The target, a DUF1376 domain-containing protein from Agrobacterium vitis: MSKRLAYHRRYHAEALEGFRGLTLEQRGAYQTILDLIYDNGGPLEYRERWLAGQLNCSVRKARSLVTDLVELGKLYVSDDHMIANRRADIELLDARAVYDATSRAAAEREERKRATKHTDFAPAGRHRKN

The starting antibody Fv: VH: QVQLVQSGAEVKKPGSSVKVSCKASGYTFAFYIVHWVRQAPGQGLEWMGEIFPVKGRIDYNQRFKGRVTITADESTSTAYMELSSLRSEDTAVYYCARQIPGVRNAFDIWGQGTLVTVSS VL: DIVMTQTPLSLSVTPGQPASISCRSSQSLLSDYGISLLHWYLQKPGQSPQLLIYEASNRASGVPDRFSGSGSGTDFTLKISRVEAEDVGVYYCMQTLQYPFTFGQGTKLEIK

Predicted complex (target, then binder):
Amino acid sequence: MSKRLAYHRRYHAEALEGFRGLTLEQRGAYQTILDLIYDNGGPLEYRERWLAGQLNCSVRKARSLVTDLVELGKLYVSDDHMIANRRADIELLDARAVYDATSRAAAEREERKRATKHTDFAPAGRHRKN
Amino acid sequence: QVQLVQSGAEVKKPGSSVKVSCKASGYTFAFYIVHWVRQAPGQGLEWMGEIFPVKGRIDYNQRFKGRVTITADESTSTAYMELSSLRSEDTAVYYCARQIPGVRNAFDIWGQGTLVTVSS
Amino acid sequence: DIVMTQTPLSLSVTPGQPASISCRSSQSLLSDYGISLLHWYLQKPGQSPQLLIYEASNRASGVPDRFSGSGSGTDFTLKISRVEAEDVGVYYCMQTLQYPFTFGQGTKLEIK
Repeated sequence: MSKRLAYHRRYHAEALEGFRGLTLEQRGAYQTILDLIYDNGGPLEYRERWLAGQLNCSVRKARSLVTDLVELGKLYVSDDHMIANRRADIELLDARAVYDATSRAAAEREERKRATKHTDFAPAGRHRKN
Repeated sequence: QVQLVQSGAEVKKPGSSVKVSCKASGYTFAFYIVHWVRQAPGQGLEWMGEIFPVKGRIDYNQRFKGRVTITADESTSTAYMELSSLRSEDTAVYYCARQIPGVRNAFDIWGQGTLVTVSS
Repeated sequence: DIVMTQTPLSLSVTPGQPASISCRSSQSLLSDYGISLLHWYLQKPGQSPQLLIYEASNRASGVPDRFSGSGSGTDFTLKISRVEAEDVGVYYCMQTLQYPFTFGQGTKLEIK
């Protein structure tokens, strides 16, 4: 069950090191596929025609770019036939942990509101952050 | 389940060729490098070469120069290794193995092995 | 070719005791990304090799935590904290820094 990730931390020096050795086209495809993974909230089903549309290129070019990125270790194909990235896996796991903690805090606040004659809570607008 | 299943044992005469098959299941065959490794009786392991099926990129151990041919068929999810001009010292168990993701990484899934016996 | 040298070639261990296997390479196995491309396999009697440790220190899926790998550059060690009967077999190190990939000669582990 995927939860899309609208944004994430991006450290410019790390990003530039990750692009080292990639051609201009490979960098473009890599960044686009990463954004697609984050927007999806997880790995992408391998669908060449759909991906070619996302990359705005021919199906043959899209296949070539993906296979290059897999060979270079930037992407992998999981056992369940999904295109993924190791850094994205970590970022999505971290985002899920934050989402789950925030949802528990919200549920606890709602439960307290229903359970009392009047509300006892921290000053308005303050919530535990994770 | 992820597995590699190899063709059966073979007995060959010197000077002939053998072609061993390695059928993959449970994963996307085209996107994993497959390696061939052999082991002579009572001996250690010797890397023979690799293939990346989706690109058709192949690298051979130069010890086998001109005698080994590695191929892959994406439509059947099967890798092949052919060794020609067989000699008695080619008697060995031949393994296929799948590389884990990443540049030049370890092999996580191995076939059951194929015994090739070369005798006059 | 990178030569991989294992010591000892044979090891006899009482169950429950630790074991240590050394692997030395003829040149550094440190990649451009700071990762040592050295891997460990166990071949149990009558079986195919199985991956234990990849990239010097990472345990493969399903491998018990009594197995650990360490080392960098040219000197690597596989340790078993408490040897069990199912650990019997031949242990191989393998380098993947450059072609051709090469294995150590193997270390046979037996139970006393």

Binder residues are marked VH or VL, and all others belong to the target. Numbering is sequential along each chain. The site combines a helical face, carrying T67, V70, L72 and the acidic D68 and E71, with strand residues Y76, V77 and H81 and a loop acid, D79. VH CDR-H2 lies against the helix, while CDR-H1 and CDR-H3 reach both helix and strand. Every gain, loss and tie described here, like every structure, is a computed estimate rather than a measurement.

What does VH G102A do in CDR-H3? The variant scores far below the starting design. The glycine only grazes target G73, and with alanine the antibody cannot be placed reliably. So light a contact explains little, though the loop may need glycine's small size or backbone freedom.

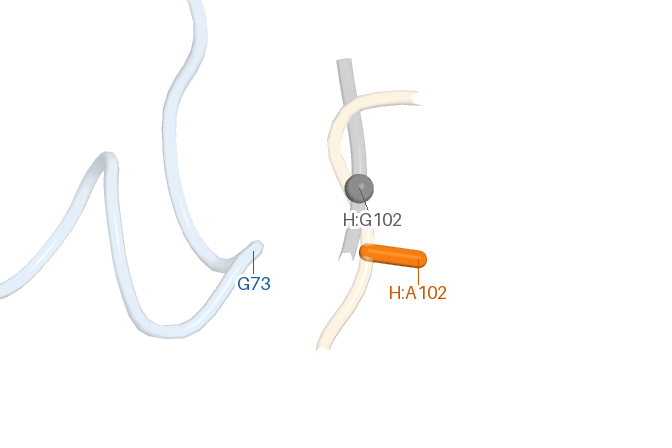
VH G102A beside target G73, with the old side chain gray, the new one orange and target residues blue. In every panel, a dashed line is a polar contact in that particular model; only those that persist from model to model count as bonds in the text.

How does VH F31I fare in CDR-H1? It ranks far worse than the start. The phenylalanine ring rests against target Y46, T67, V70 and V77, whereas the isoleucine variant has no dependable binding pose. Both residues are hydrophobic, so shape may be the problem: isoleucine branches right beside the backbone.

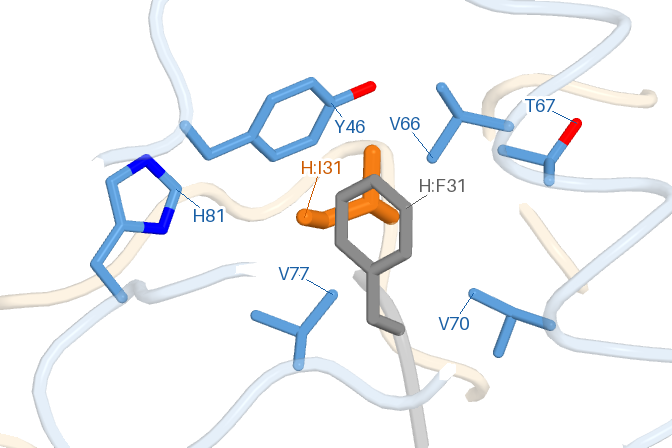
VH F31I with target Y46, V66, T67, V70, V77 and H81.

What follows from VH K55L in CDR-H2? The result scores far below the start. Lysine lays its chain along target T67 and E71 and forms salt bridges with D68 and E71. Leucine offers hydrocarbon without charge, and the modelled complex becomes uncertain, which suggests that these acids need a positive partner.

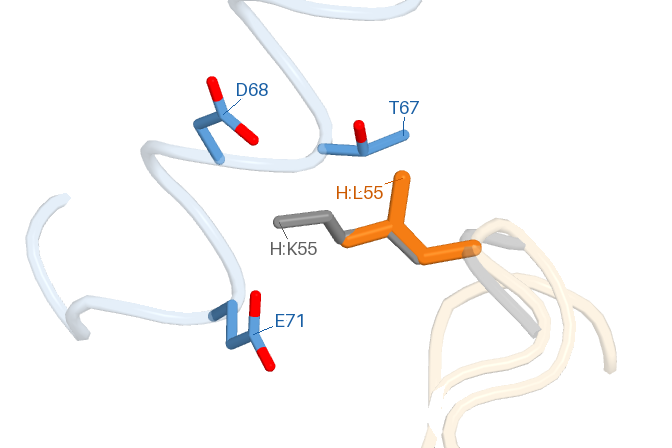
VH K55L laid onto the earlier pose, with target T67, D68 and E71.

And VH V54N, one position earlier? This too ranks far worse than the start. Valine sits against target T67, and no trustworthy arrangement emerges with asparagine. A polar amide may be costly to shield from water in that spot.

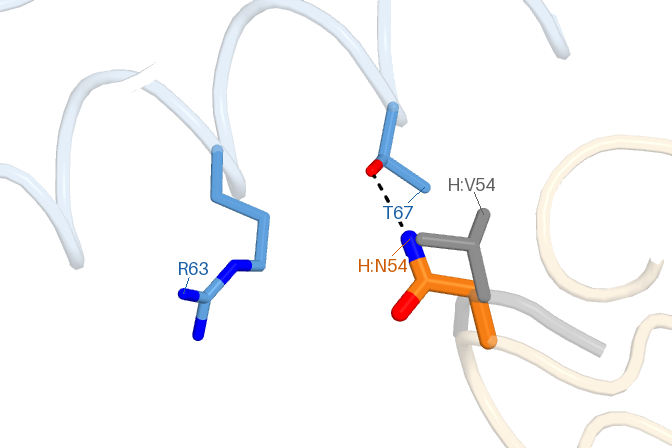
VH V54N near target R63 and T67.

What happens when VH T28N and VH F31L in CDR-H1 join VL Y33D in CDR-L1? The variant scores above the start and becomes the current lead, carrying all three substitutions forward. VL Y33 only brushes target R20, but the aspartate forms a salt bridge with it, despite lying near the like-charged E17. Another salt bridge appears between VL E55 and target R86.

CDR-H1, meanwhile, gives up contact. VH T28 leans on V77 and H81 and hydrogen-bonds to H81, while asparagine merely skims these two and Y46. VH L31 keeps T67 and V77 from the ring's wider patch. The new charge pairs may outweigh those losses, but no substitution can be credited alone.

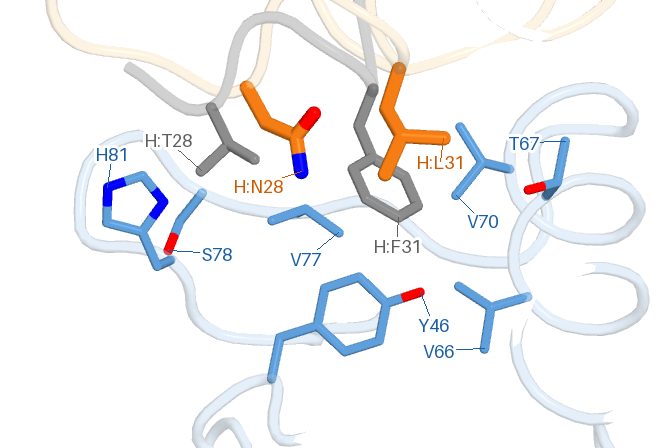
VH F31L and VH T28N with target residues including Y46, T67, V70, V77 and H81.

How do VH L31Q, VH V54Y and VH P101A, one in each heavy-chain CDR, work together? They rank far worse than the current lead. The old side chains all make nonpolar contacts: VH L31 with target T67 and V77, VH V54 with T67, and VH P101 with Y76. The variant adds polarity, adds bulk and removes a ring at once, and its uncertain placement leaves the cause open.

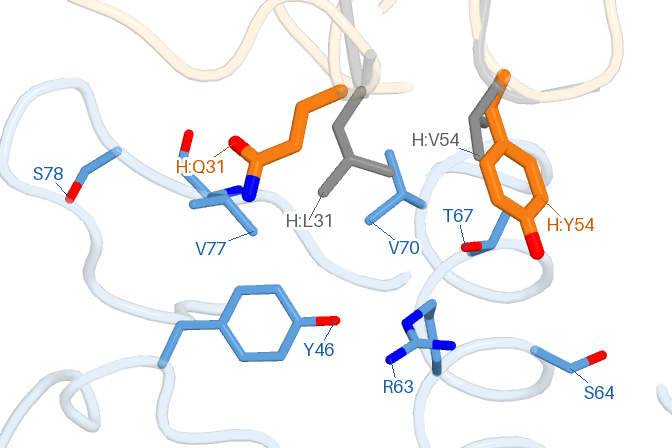
VH L31Q and VH V54Y laid onto the earlier pose, with target residues including Y46, R63, T67 and V77.

What about VH R57N in CDR-H2 with VH P101M and, in CDR-L2, VL E55N? This combination scores far below the current lead, with no reliable complex. Neutral asparagines cannot keep the salt bridges from VH R57 to target E71 and from VL E55 to R86, and flexible methionine replaces the rigid proline against Y76. Any of these could be responsible.

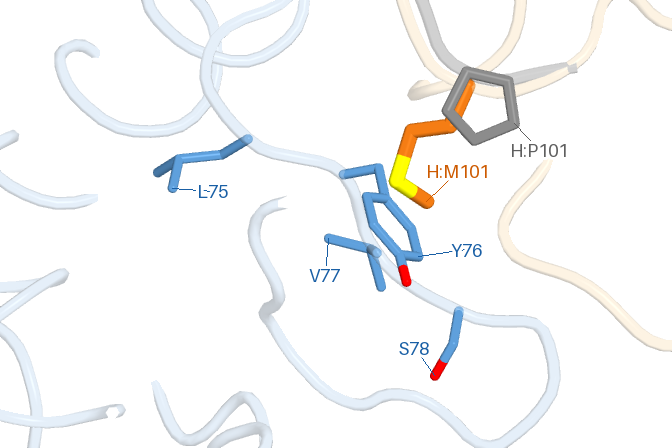
VH P101M laid onto the earlier pose, with target L75, Y76, V77 and S78.

What is the effect of VH R104Q in CDR-H3? It ranks far worse than the current lead, and the pose becomes uncertain. The arginine has no lasting contact with the target, so direct contacts do not explain the drop.

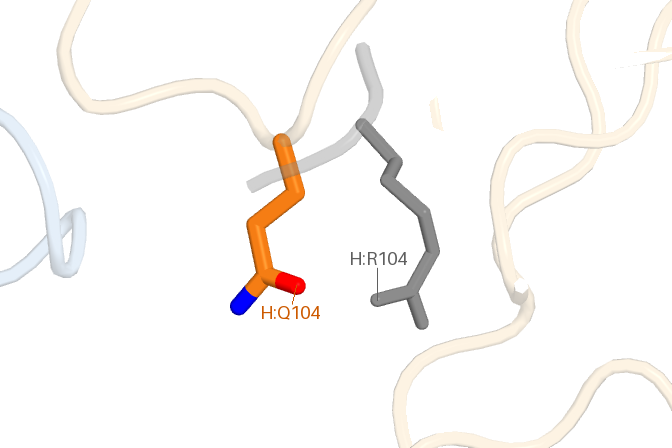
VH R104Q, with no target residue close enough to draw.

Where does VH I58T, in CDR-H2, leave the design? It ranks better and is kept, giving a new current lead. Neither isoleucine nor threonine steadily touches the target. The smaller, more polar residue might adjust the loop bearing VH K55 and VH R57, but the contacts give no explanation.

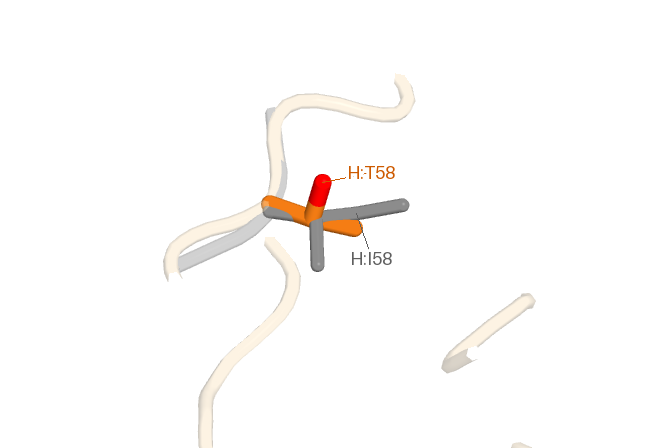
VH I58T, with no target residue within drawing distance.

How does VH R104Q behave in this new background? Again it scores far below the current lead. Where arginine has no steady partner, glutamine lightly touches target L72 and G73. Elsewhere, VH K55 loses its packing against T67, VH V103 loses L72, and VL D33 is no longer close to E17. These scattered changes suggest that the arginine helps position the binder indirectly.

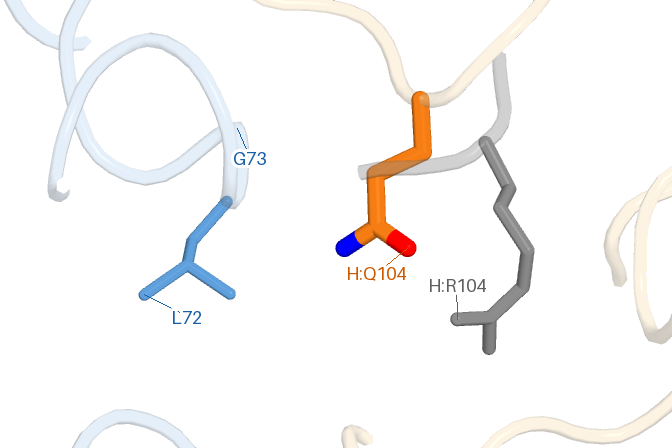
VH R104Q near target L72 and G73, with the old binder laid onto the new pose.

And VH G102A in the same background? It ranks worse than the current lead, a plain loss though a smaller one than before. Glycine's faint contact with target G73 gives way to a faint one between alanine and R86. The methyl group seems to gain little and may constrain the loop.

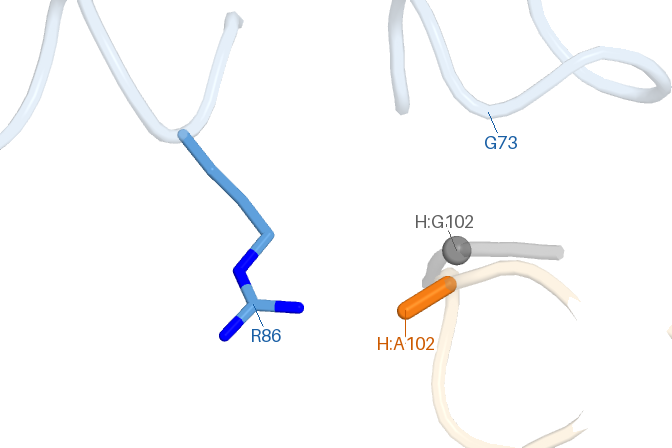
VH G102A with target G73 and R86.

What comes of combining VH Y32K in CDR-H1, VH G102L and the framework substitution VL Y54L? The variant scores far below the current lead. Lysine keeps tyrosine's hydrogen bond to the backbone of target V77 and adds a salt bridge with D79, but loses the packing against V77. VH L102 presses against R86 where glycine grazed G73, while VL L54 loses tyrosine's light touch on R86. VL D33 also leaves the vicinity of E17. Several of these changes look helpful, so the contacts explain the result poorly, although a cost for losing VH G102 would fit both alanine variants.

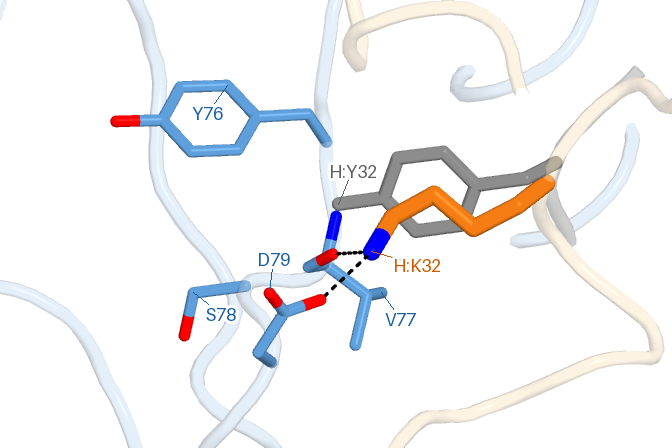
VH Y32K with target Y76, V77, S78 and D79.

What does the charge reversal VH K55E do? It ranks far worse than the current lead, and no convincing pose is found. An acid replaces the lysine that bridges target D68 and E71, probably turning attraction into repulsion. Together with the leucine variant, this points to a need for positive charge.

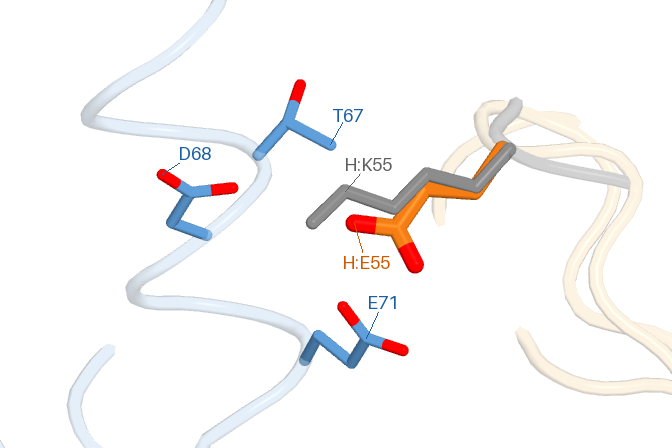
VH K55E laid onto the earlier pose, with target T67, D68 and E71.

How do VH L31V, VH K55H and, in CDR-H3, VH V103N fare as a set? They score far below the current lead, leaving the complex poorly defined. Valine is shorter than the leucine against target V77 and branches as isoleucine does. Histidine is mostly neutral, so it is unlikely to replace lysine's salt bridges, and asparagine puts a polar group where VH V103 meets L72. Each is a plausible cost, but their shares cannot be separated.

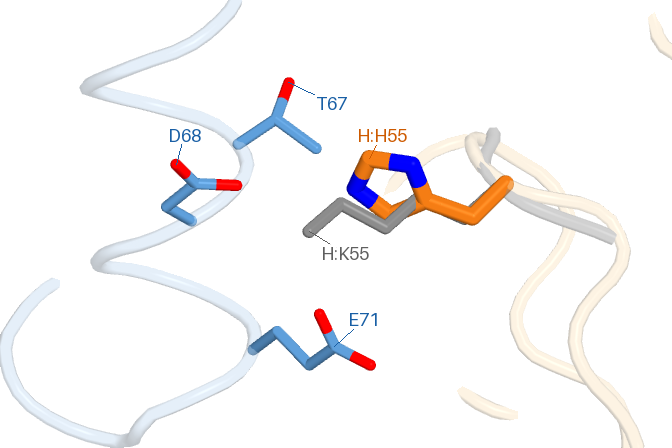
VH K55H laid onto the earlier pose, with target T67, D68 and E71.

What happens with VH V54A? The variant scores above the current lead and takes its place. Valine sits against target T67, whereas alanine hardly reaches it, so added contact at this position is not the reason. A small nonpolar residue may let CDR-H2 settle more comfortably on the helix, which would also fit the poor results with asparagine and with the combination containing tyrosine.

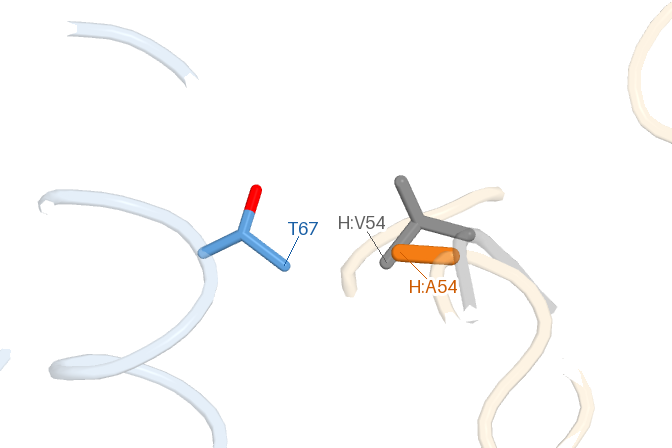
VH V54A beside target T67.

What does VH Y32Q do? It ranks about level with the current lead and is not adopted. Glutamine preserves the hydrogen bond to the backbone of target V77 without the ring's packing. VH G102 gains a backbone hydrogen bond to R86, while VH V103 loses its contact with L72. These changes may offset one another, and the ring appears dispensable here.

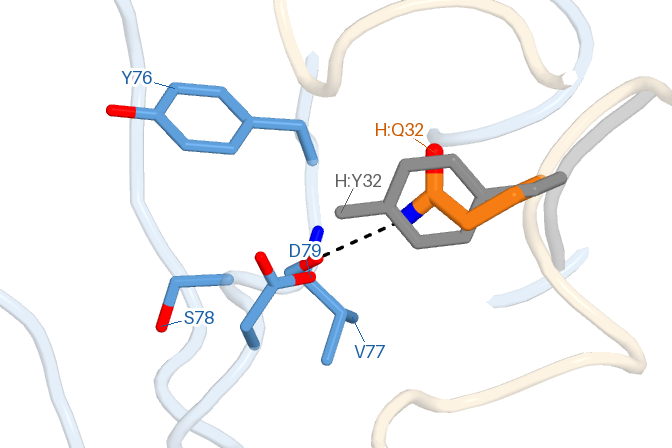
VH Y32Q with target Y76, V77, S78 and D79.

The best design overall carries VH T28N, VH F31L, VH V54A, VH I58T and VL Y33D. It ranks far better than the start, and its interface is predicted with confidence.

Its sequence: VH: QVQLVQSGAEVKKPGSSVKVSCKASGYNFALYIVHWVRQAPGQGLEWMGEIFPAKGRTDYNQRFKGRVTITADESTSTAYMELSSLRSEDTAVYYCARQIPGVRNAFDIWGQGTLVTVSS VL: DIVMTQTPLSLSVTPGQPASISCRSSQSLLSDDGISLLHWYLQKPGQSPQLLIYEASNRASGVPDRFSGSGSGTDFTLKISRVEAEDVGVYYCMQTLQYPFTFGQGTKLEIK

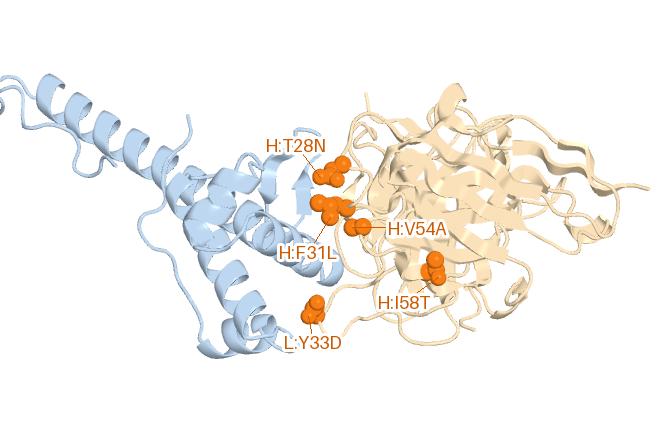
The whole final complex, with the target pale blue, the binder pale orange and side chains that differ from the start as orange spheres.

Against this target, the predictions favor complementary charges around a hydrophobic patch. The clearest case is positive VH K55 facing target D68 and E71. VH R57 also pairs with E71, VH R98 with D79 and acidic VL E55 with R86, though none of these is tested alone. Nonpolar contact comes from VH L31 on T67, V70 and V77, VH F52 on the helix, VH P101 on Y76 and VH V103 on L72. VH position 32 supplies a hydrogen bond to the V77 backbone, with tyrosine and glutamine serving about equally.

The predictions also favor residues that touch little or nothing: alanine at VH 54, threonine at VH 58, glycine at VH 102 and arginine at VH 104. They argue against removing or reversing the charge at VH 55, branching next to the backbone at VH 31, a polar or possibly a bulky side chain at VH 54, and enlarging VH G102.